Target, ADP-ribosylation factor from Porphyridiaceae (possibly one domain of it): MGGAMSTAYVDRYRQRNQKSGRRGILIIGLDGAGKTTVTYQITLGKHVNTVPTMGHNKESMKYEGRKLDLFDVGGSMLVRETWRLYARAADAIIFVVDSADTARLEEAALTLKKLFYTDEQLKKPNPGLANTTLLILANKQDAPGALPSSKIERYFEPDSLPCRAAQVVPCDARSGENIQAGLMWLVNEI
Binder, the starting nanobody: QVQLQQSGGGLVQAGGSLRLSCAASGRTRSLFQMGWFRQAPGKEREFVGGIVWFNGSTTYADSVRGRFTISRDDAKATVYLQMNSLKPEDTAVYYCATARVAVDVSNPEELNIWGQGTQVTVSS

Predicted starting complex, target first:
Amino acid sequence: MGGAMSTAYVDRYRQRNQKSGRRGILIIGLDGAGKTTVTYQITLGKHVNTVPTMGHNKESMKYEGRKLDLFDVGGSMLVRETWRLYARAADAIIFVVDSADTARLEEAALTLKKLFYTDEQLKKPNPGLANTTLLILANKQDAPGALPSSKIERYFEPDSLPCRAAQVVPCDARSGENIQAGLMWLVNEI
Amino acid sequence: QVQLQQSGGGLVQAGGSLRLSCAASGRTRSLFQMGWFRQAPGKEREFVGGIVWFNGSTTYADSVRGRFTISRDDAKATVYLQMNSLKPEDTAVYYCATARVAVDVSNPEELNIWGQGTQVTVSS
Repeated sequence: MGGAMSTAYVDRYRQRNQKSGRRGILIIGLDGAGKTTVTYQITLGKHVNTVPTMGHNKESMKYEGRKLDLFDVGGSMLVRETWRLYARAADAIIFVVDSADTARLEEAALTLKKLFYTDEQLKKPNPGLANTTLLILANKQDAPGALPSSKIERYFEPDSLPCRAAQVVPCDARSGENIQAGLMWLVNEI
Repeated sequence: QVQLQQSGGGLVQAGGSLRLSCAASGRTRSLFQMGWFRQAPGKEREFVGGIVWFNGSTTYADSVRGRFTISRDDAKATVYLQMNSLKPEDTAVYYCATARVAVDVSNPEELNIWGQGTQVTVSS
């Protein structure tokens, strides 16, 4: 699968969404951050259609009068190269962070930041994400040693990212705490 | 960057009412919560009440519950504090506050964006 073919699919998907009012949300994060549990909490109690797409699932649902497509893409190094294409197609990104795994916070922050730039020196903003809304879910707040959202902010510096809007919301995906609050903020901004 | 502009204070007799306003400007897309605080002369700043933006959920300090009401106008990015049945002990400078991230609105140490303050004086 060449990049040109994937790029054409992404461009057509974006055009269709712009006209229909449908919104795409990319859900990503490092392995172990809790993406699966977050996706479960987002879809809990809702009618969801699952459609296999290019080795990943697309979850379609209705939320607050909006048609949403959720893209749950894995966090392995090989899959991360495809994140940029999905991010370009999406109106929003949910980046899930393990707030208690402080040893990996710098890795997580750098991984996210790289999406917003086209060069290795992180000097050339990615124009395809300039209108993207970013929700950082500081997950696992129930775990010992979890950092509060203000300290997570220091690692991620969301206001410095070249995107439309960014927010950090502390959450506990196992209980569902603040997942819907974060999602509502995100949907109101797309 | 969000800036907060307050209005609506003044002098009122005990038992009276006032409505305070807190208008946000700038990057208001990041608004997640807004808190109201007050500080009487010689006292520490204390939490009055707060609101969560996305659903309008409100919380109040025990000293004002039942007398004060917080509401919002999403289109104007503005929060109101309706103060009824005012008492002389409500005399204070009132502040609205928020943070750039989602935080516990009742904890002033986590809030880093503050309005300029407005004086409320309740005479006996």

ADP-ribosylation factors are small GTP-binding proteins that help control membrane traffic in cells. Everything below, structures and binding outcomes alike, is computed; none of it has been measured. Residues are numbered sequentially along each chain as shown.

The site on the target has a strand at its centre, Ala165 to Pro170. Helical residues lie on either side: Ser149, Ser150 and Glu153 in one stretch, Gln180 to Glu189 in another, with Pro158 and Asp159 nearby. The surface is mixed, with nonpolar patches around Val168, Val169, Ala181 and Trp185, and acidic spots at Asp159 and Glu189.

The starting nanobody meets this site mainly through CDR1 and CDR3. In CDR1, the binder's Arg29 forms a salt bridge with the target's Glu189, and Phe32 lies against Gln167, Val169, Ala181 and Trp185. In CDR2, Phe54 touches Ala181 and Met184. In CDR3, Arg100 forms a salt bridge with Asp159, Val101 rests on Ser149, Glu153 and Val168, and Ala102 pairs backbone to backbone with Val168. Each candidate below applies its substitutions to the best design so far, which at the outset is this starting nanobody.

Is the interaction with the target likely to be reinforced by Phe32Gly in CDR1?

Result: No, it is likely to be badly undermined; predicted binding is far weaker. Phe32 covers the target's Gln167, Val169, Ala181 and Trp185, and the model finds no reliable placement for the glycine version. Glycine has no side chain to fill that nonpolar contact, which probably explains the loss. The starting nanobody remains the best design so far.

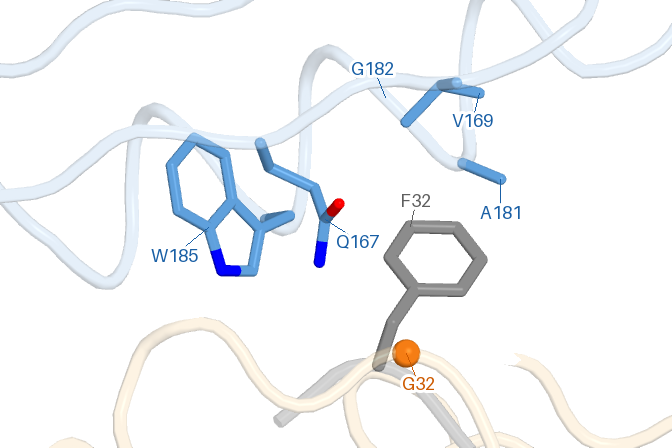
Phe32Gly laid onto the earlier design's pose, near the target's Gln167, Val169, Ala181 and Trp185, with the old side chain gray, the new one orange and the target blue. Throughout, dashed lines are the polar contacts of just the one model drawn; the text goes by what most predictions agree on, which may be fewer bonds.

True or false: Leu31Trp, also in CDR1, would cost the binder some of its binding to the target?

Result: True; weaker binding is predicted. Leu31 only grazes the target's Trp185, so little contact was at stake. With tryptophan there, the model no longer settles on a dependable interface. Tryptophan's greater bulk may be hard to fit, but the contacts don't establish that. Leu31 stays.

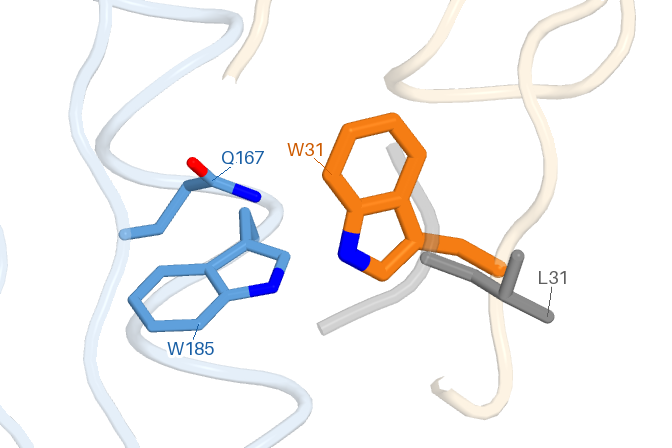
Leu31Trp beside the target's Gln167 and Trp185.

Can you predict the outcome of Arg29Glu on complex formation with the target?

Result: Complex formation is predicted to be strongly disfavoured. Arg29 forms a salt bridge with the target's Glu189 and lies along Arg164 and Ala165, although Arg164 carries the same charge. The glutamate version has no trustworthy modelled pose. A likely reason is that the swap sets a negative charge near Glu189, where a positive one had been. Arg29 is kept.

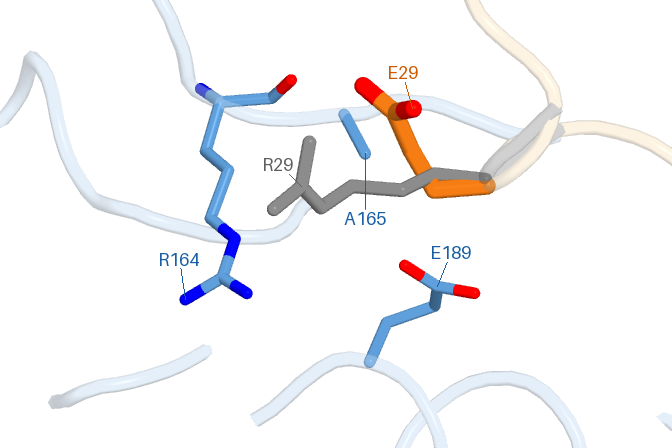
Arg29Glu laid onto the earlier design's pose, near the target's Arg164, Ala165 and Glu189.

What's the verdict on Arg29Lys + Ser30Met + Arg100His + Val103Ser, a candidate spread over CDR1 and CDR3?

Result: Unfavourable, with far weaker binding predicted. Before the change, Arg29 holds Glu189, Arg100 holds Asp159, and the backbone of Ser30 hydrogen-bonds to the target's Gln167. Val103 has only slight contact with Ser149. None of these contacts can be confirmed afterwards. Disturbing both salt-bridging arginines at once may be costly, but the four substitutions can't be separated. The best design so far is unchanged.

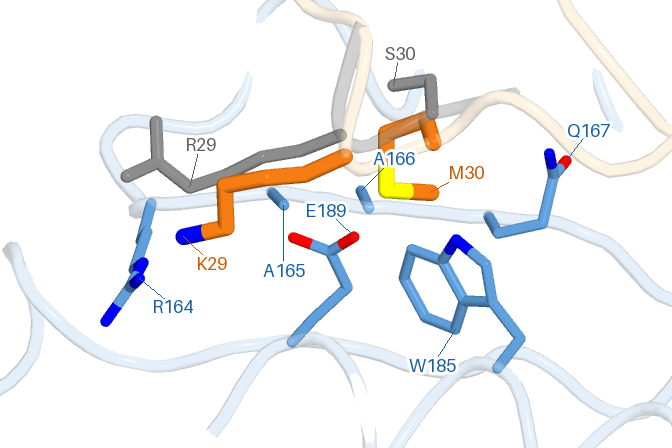
Arg29Lys and Ser30Met laid onto the earlier design's pose, near the target's Arg164, Gln167, Trp185 and Glu189.

We are deciding which designs to keep, so should the Arg29His + Phe32Met + Arg100Trp + Ala102Leu candidate bind the target worse than the best design so far?

Result: Yes, far worse, by prediction. The four original residues supply much of the interface: two salt bridges, the Phe32 contact, and Ala102's backbone pairing with the target's Val168. The model offers no firm interface for the replacement set. Replacing Arg100 with tryptophan removes the positive charge facing Asp159, a plausible part of the loss, though no single substitution can be blamed. All four original residues stay.

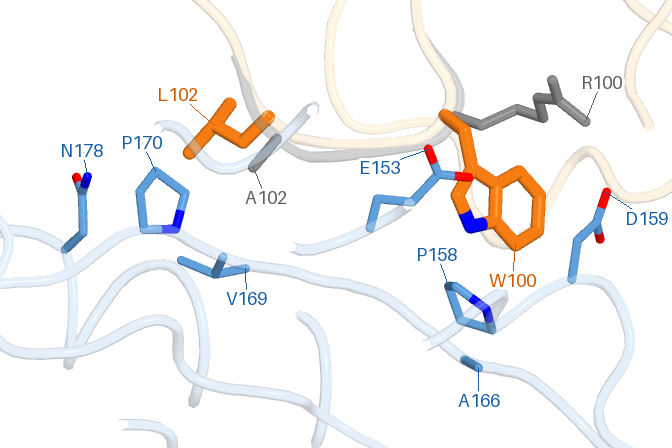
Ala102Leu and Arg100Trp near the target's Asp159, Ala166, Val169 and Pro170.

Is the interaction with the target likely to be reinforced by Met34Val + Ala102Phe + Ser106Met + Asn112Asp?

Result: No, it is likely to be severely undermined; the predicted loss is large. Only Ala102 has steady contact with the target, through its backbone and against Val169. Met34, Ser106 and Asn112 have none. The new version lacks a credible pose. Phenylalanine is much larger than alanine and may crowd this spot, but the other three changes could contribute too. Nothing is carried forward.

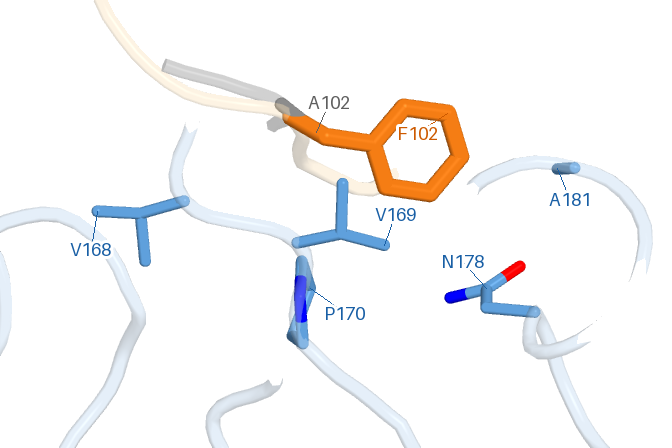
Ala102Phe near the target's Val168, Val169, Pro170, Asn178 and Ala181.

True or false: Ala102Phe + Val103Ser + Pro108Val + Asn112Asp, all in CDR3, would cost the binder some of its binding to the target?

Result: True, and the predicted cost is large. Ala102 again is the main contact, alongside the target's Val168 and Val169, while Val103 just reaches Ser149. Pro108 and Asn112 have no steady contact. No interface is modelled with confidence after the change. The bulk of phenylalanine is again a possible cause, not an isolated one. The starting nanobody still leads.

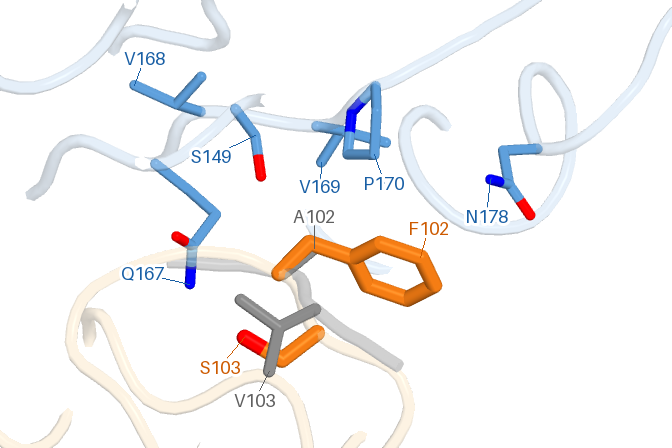
Ala102Phe and Val103Ser near the target's Ser149, Gln167, Val168 and Val169.

Can you predict the outcome of Val101Tyr, in CDR3, on complex formation with the target?

Result: Complex formation is predicted to be favoured, a plain improvement. Val101 rests on the target's Ser149, Glu153 and Val168. Tyr101 keeps all three, adds Ser150, and gains a hydrogen bond from its backbone to Gln167. Elsewhere, the side chain of Arg27 now hydrogen-bonds to the target's backbone at Pro158, Leu161 and Cys163, while Arg29 loses its contact with Ala165. Tyrosine's larger aromatic surface probably helps it cover more of the site. Tyr101 is carried forward in the new best design so far.

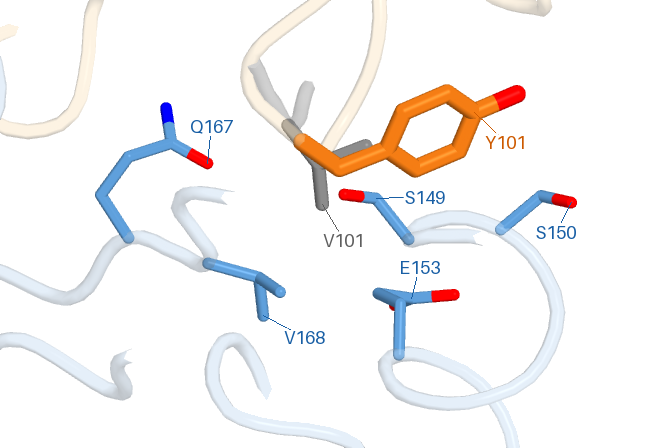
Val101Tyr near the target's Ser149, Ser150, Glu153, Gln167 and Val168.

With Tyr101 in place, what's the verdict on Arg27Tyr + Arg29Gln + Asn55Leu + Ala102Ser?

Result: Unfavourable; binding is predicted to be far weaker. Arg27 had been hydrogen-bonding to the target's backbone from Pro158 to Cys163, Arg29 lay along Arg164, and Ala102 paired with Val168. Asn55 had only a faint contact with Met184. The model can't place the new set reliably. Two positive charges disappear from CDR1, which may weaken its hold on an acidic site, but the group doesn't show which change matters most. The Tyr101 design stands.

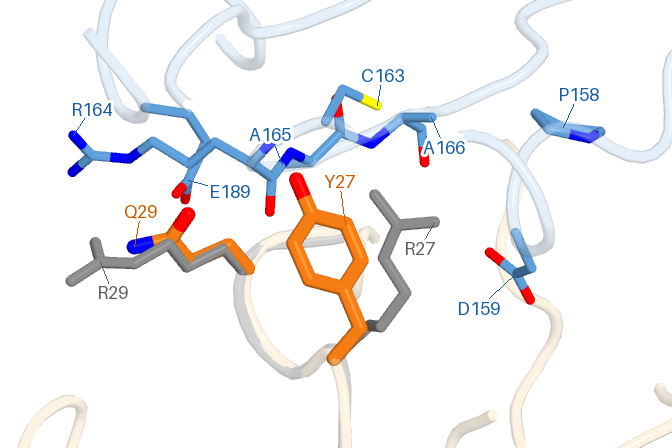
Arg27Tyr and Arg29Gln laid onto the earlier design's pose, near the target's Pro158, Asp159, Cys163, Arg164 and Glu189.

We are deciding which designs to keep, so should the Ser30Asp candidate bind the target worse than the best design so far?

Result: Yes, worse, by prediction. Ser30 hydrogen-bonds to the target's backbone at Ala166 and, through its own backbone, to Gln167. Asp30 instead hydrogen-bonds to Trp185 and sits near the like-charged Glu189. The pose shifts: Arg100 gains a salt bridge with Asp159, but Arg27 loses its contacts with Pro158 and Asp159. The negative charge near Glu189 may be part of the cost. Ser30 is retained.

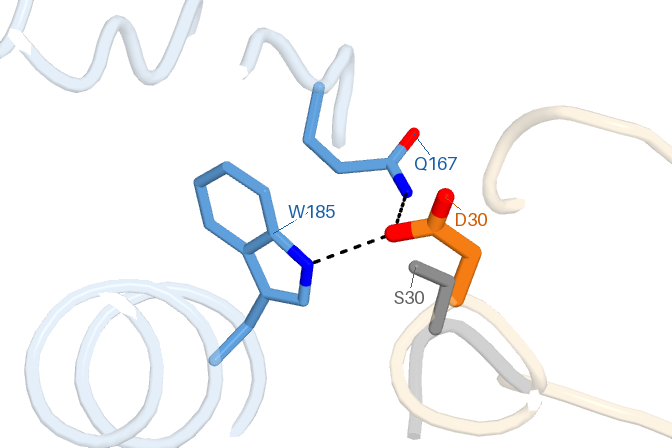
Ser30Asp near the target's Gln167 and Trp185, with the old binder laid onto the new pose.

Is the interaction with the target likely to be reinforced by Arg27Ile + Ser30Met + Leu31Arg + Tyr101Leu?

Result: No, it is likely to be heavily undermined, with a large predicted loss. The original residues include Arg27 with its several hydrogen bonds, Leu31 with a backbone hydrogen bond to the target's Trp185, and Tyr101 spread over Ser149, Ser150, Glu153 and Val168. None of this survives in a pose worth trusting. Leucine lacks tyrosine's aromatic ring and isoleucine lacks arginine's charge, so either may hurt, but the effects are mixed together. No substitution is adopted.

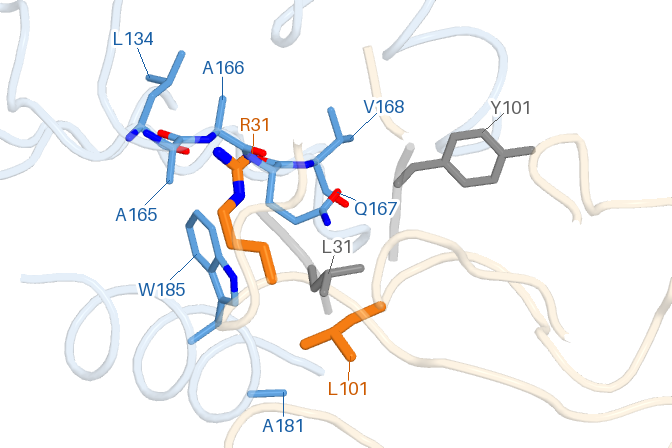
Tyr101Leu and Leu31Arg laid onto the earlier design's pose, near the target's Ala166, Gln167, Val168 and Trp185.

True or false: Arg27Gly + Leu31Ser + Asn55Arg + Tyr101Lys would cost the binder some of its binding to the target?

Result: True; a large loss is predicted. Arg27 and Tyr101 again bring the broadest contacts, Leu31 adds its backbone hydrogen bond to Trp185, and Asn55 hardly meets Met184. The model gives no dependable interface for the new version. Glycine can't replace the hydrogen bonds made by arginine's side chain, a likely contributor among several. The best design so far is still the one with Tyr101.

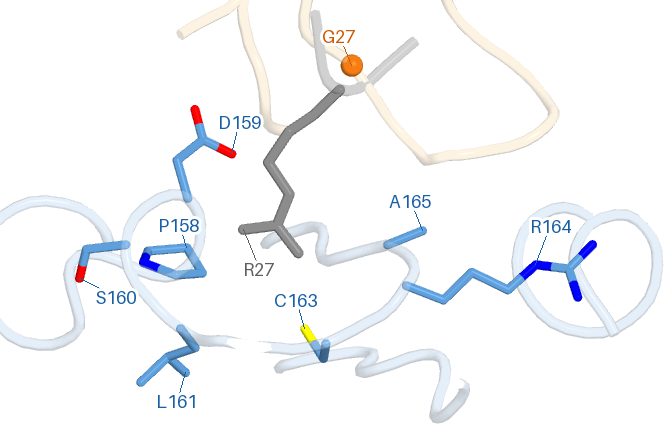
Arg27Gly laid onto the earlier design's pose, near the target's Pro158, Asp159, Leu161 and Cys163.

Can you predict the outcome of Ser30Asp + Asn55Ser + Ala102Met + Leu111Met on complex formation with the target?

Result: Complex formation is predicted to be favoured, a plain improvement. Met102 keeps the backbone pairing with the target's Val168 and extends its contact from Val169 to Pro170 and Asn178. Asp30 hydrogen-bonds to Gln167 and Trp185, still near Glu189. The pose shifts, so Arg27 gives up Pro158 and Asp159 for a salt bridge with Glu189, and Phe54 gains Gln180. Position 55 loses its faint contact, and position 111 has none before or after. Methionine's longer nonpolar side chain may account for some of the gain, but the group doesn't isolate it, and Ser30Asp alone was predicted to weaken binding. All four substitutions join Tyr101 in the new best design so far.

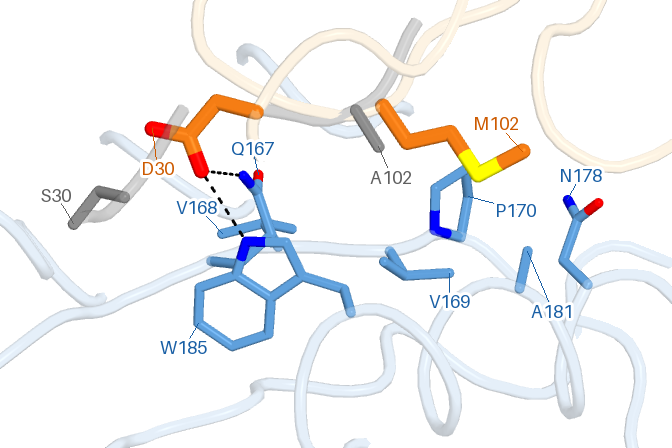
Ala102Met and Ser30Asp near the target's Gln167, Val169, Pro170, Asn178 and Trp185.

What's the verdict on Phe32Tyr in this updated design?

Result: Unfavourable, with far weaker binding predicted. Phe32 lies against the target's Gln167, Val169 and Trp185, and the tyrosine version yields no convincing pose. Tyrosine keeps the aromatic ring but adds a polar hydroxyl, which may sit poorly in this largely nonpolar contact. Phe32 stays.

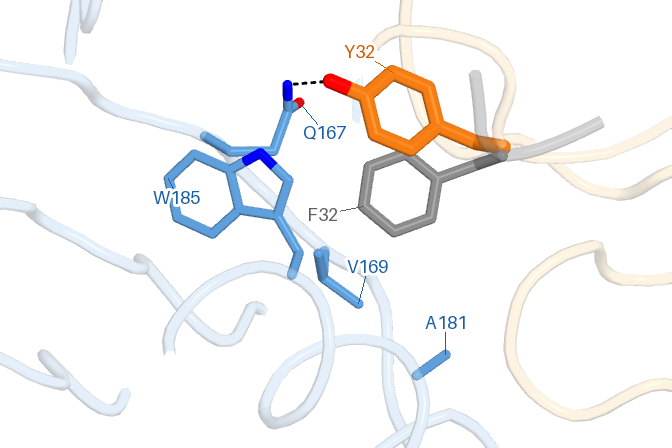
Phe32Tyr near the target's Gln167, Val169, Ala181 and Trp185.

We are deciding which designs to keep, so should the Asp30Leu + Phe32Arg + Arg100Ser + Val103Ile candidate bind the target worse than the best design so far?

Result: Yes, far worse, by prediction. Asp30 hydrogen-bonds to Gln167 and Trp185, Phe32 covers Val169, and Arg100 joins a salt bridge with Asp159 to a hydrogen bond with the backbone of Ala166. Val103 contributes little. The changed interface can't be modelled with confidence. Serine has no charge to pair with Asp159, which probably hurts, though the other changes may matter as much. The current residues are all kept.

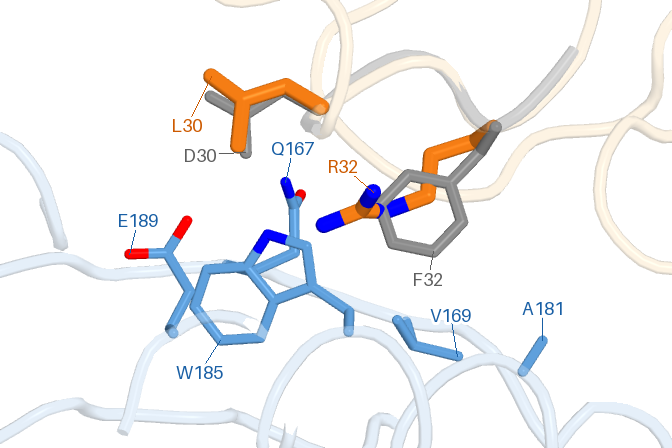
Phe32Arg and Asp30Leu laid onto the earlier design's pose, near the target's Gln167, Val169, Trp185 and Glu189.

Is the interaction with the target likely to be reinforced by Arg27Tyr + Asp30Leu + Phe32Asn + Phe54Tyr?

Result: No, it is likely to be greatly undermined; predicted binding falls far. The substitutions touch Arg27's salt bridge with Glu189, Asp30's hydrogen bonds, Phe32's contact with Val169 and Trp185, and Phe54's contact with Gln180, Ala181 and Met184. No reliable interface emerges. Asparagine is small and polar where phenylalanine was large and nonpolar, a reasonable partial explanation. The group is set aside.

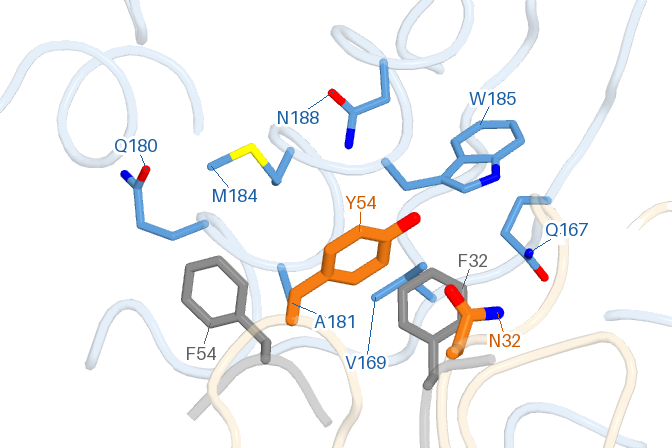
Phe54Tyr and Phe32Asn near the target's Val169, Gln180, Ala181, Met184 and Trp185.

True or false: Glu110Met, late in CDR3, would cost the binder some of its binding to the target?

Result: True, with a large predicted loss. Glu110 rests against the target's Pro148 and hydrogen-bonds to both the backbone and the side chain of Ser150. Once it is methionine, the model has no secure pose. Methionine's nonpolar side chain can't replace those hydrogen bonds, which is the likely reason. Glu110 remains.

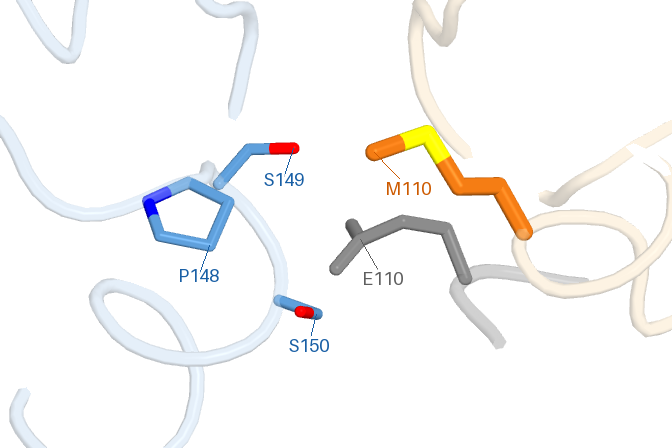
Glu110Met near the target's Pro148, Ser149 and Ser150.

Can you predict the outcome of Arg27Leu on complex formation with the target?

Result: Complex formation is predicted to be strongly disfavoured. Arg27 forms a salt bridge with the target's Glu189, and the leucine version has no pose the model supports. Leucine is uncharged, so the salt bridge can't form, and that probably explains much of the loss. Arg27 is retained.

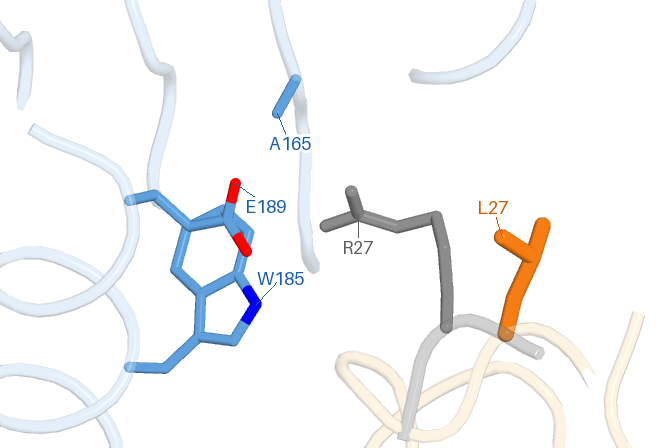
Arg27Leu near the target's Ala165, Trp185 and Glu189.

The overall best is therefore the starting nanobody with Ser30Asp + Asn55Ser + Val101Tyr + Ala102Met + Leu111Met. It is predicted to bind far better than the start, with moderate confidence in its modelled interface.

Final design: QVQLQQSGGGLVQAGGSLRLSCAASGRTRDLFQMGWFRQAPGKEREFVGGIVWFSGSTTYADSVRGRFTISRDDAKATVYLQMNSLKPEDTAVYYCATARYMVDVSNPEEMNIWGQGTQVTVSS

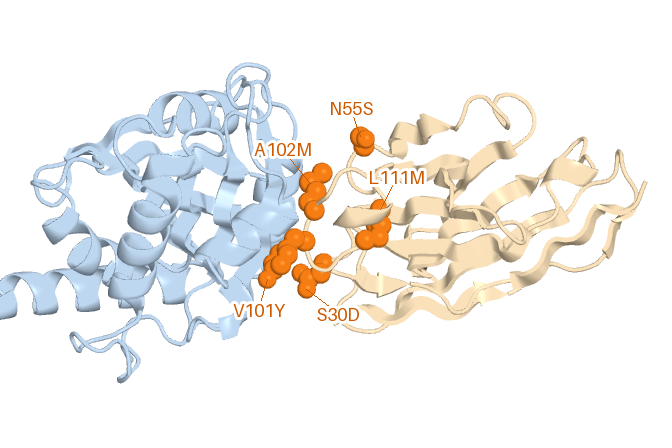
The whole final complex, with the target pale blue, the binder pale orange, and the side chains that differ from the start shown as orange spheres.

What does this target want from a binder? In CDR1, the predictions favor arginine at positions 27 and 29, where both can pair with the target's Glu189. Losing the charge at 27 or reversing it at 29 is predicted to be very costly even as a single change. Position 32 calls for phenylalanine against Gln167, Val169 and Trp185; neither glycine nor tyrosine is predicted to do its job.

In CDR3, the predictions favor tyrosine over valine at 101, for broader contact, and glutamate at 110, for its hydrogen bonds to Ser150. Arginine at 100 suits Asp159, and phenylalanine at 54 in CDR2 suits the patch around Ala181 and Met184, but replacements at these two were tried only within groups, so the case for them is weaker. The same caution applies to methionine at 102: it belongs to a group predicted to help, while leucine, phenylalanine and serine appeared only in groups predicted to fail.

Position 30 depends on its surroundings. Aspartate is predicted to hurt alone, yet it belongs to the best design. Tryptophan at 31 is best avoided, though the reason is unclear. Above all, the predictions advise against removing positive charge near Glu189, putting polar groups in place of Phe32, or giving up the hydrogen bonds of Glu110.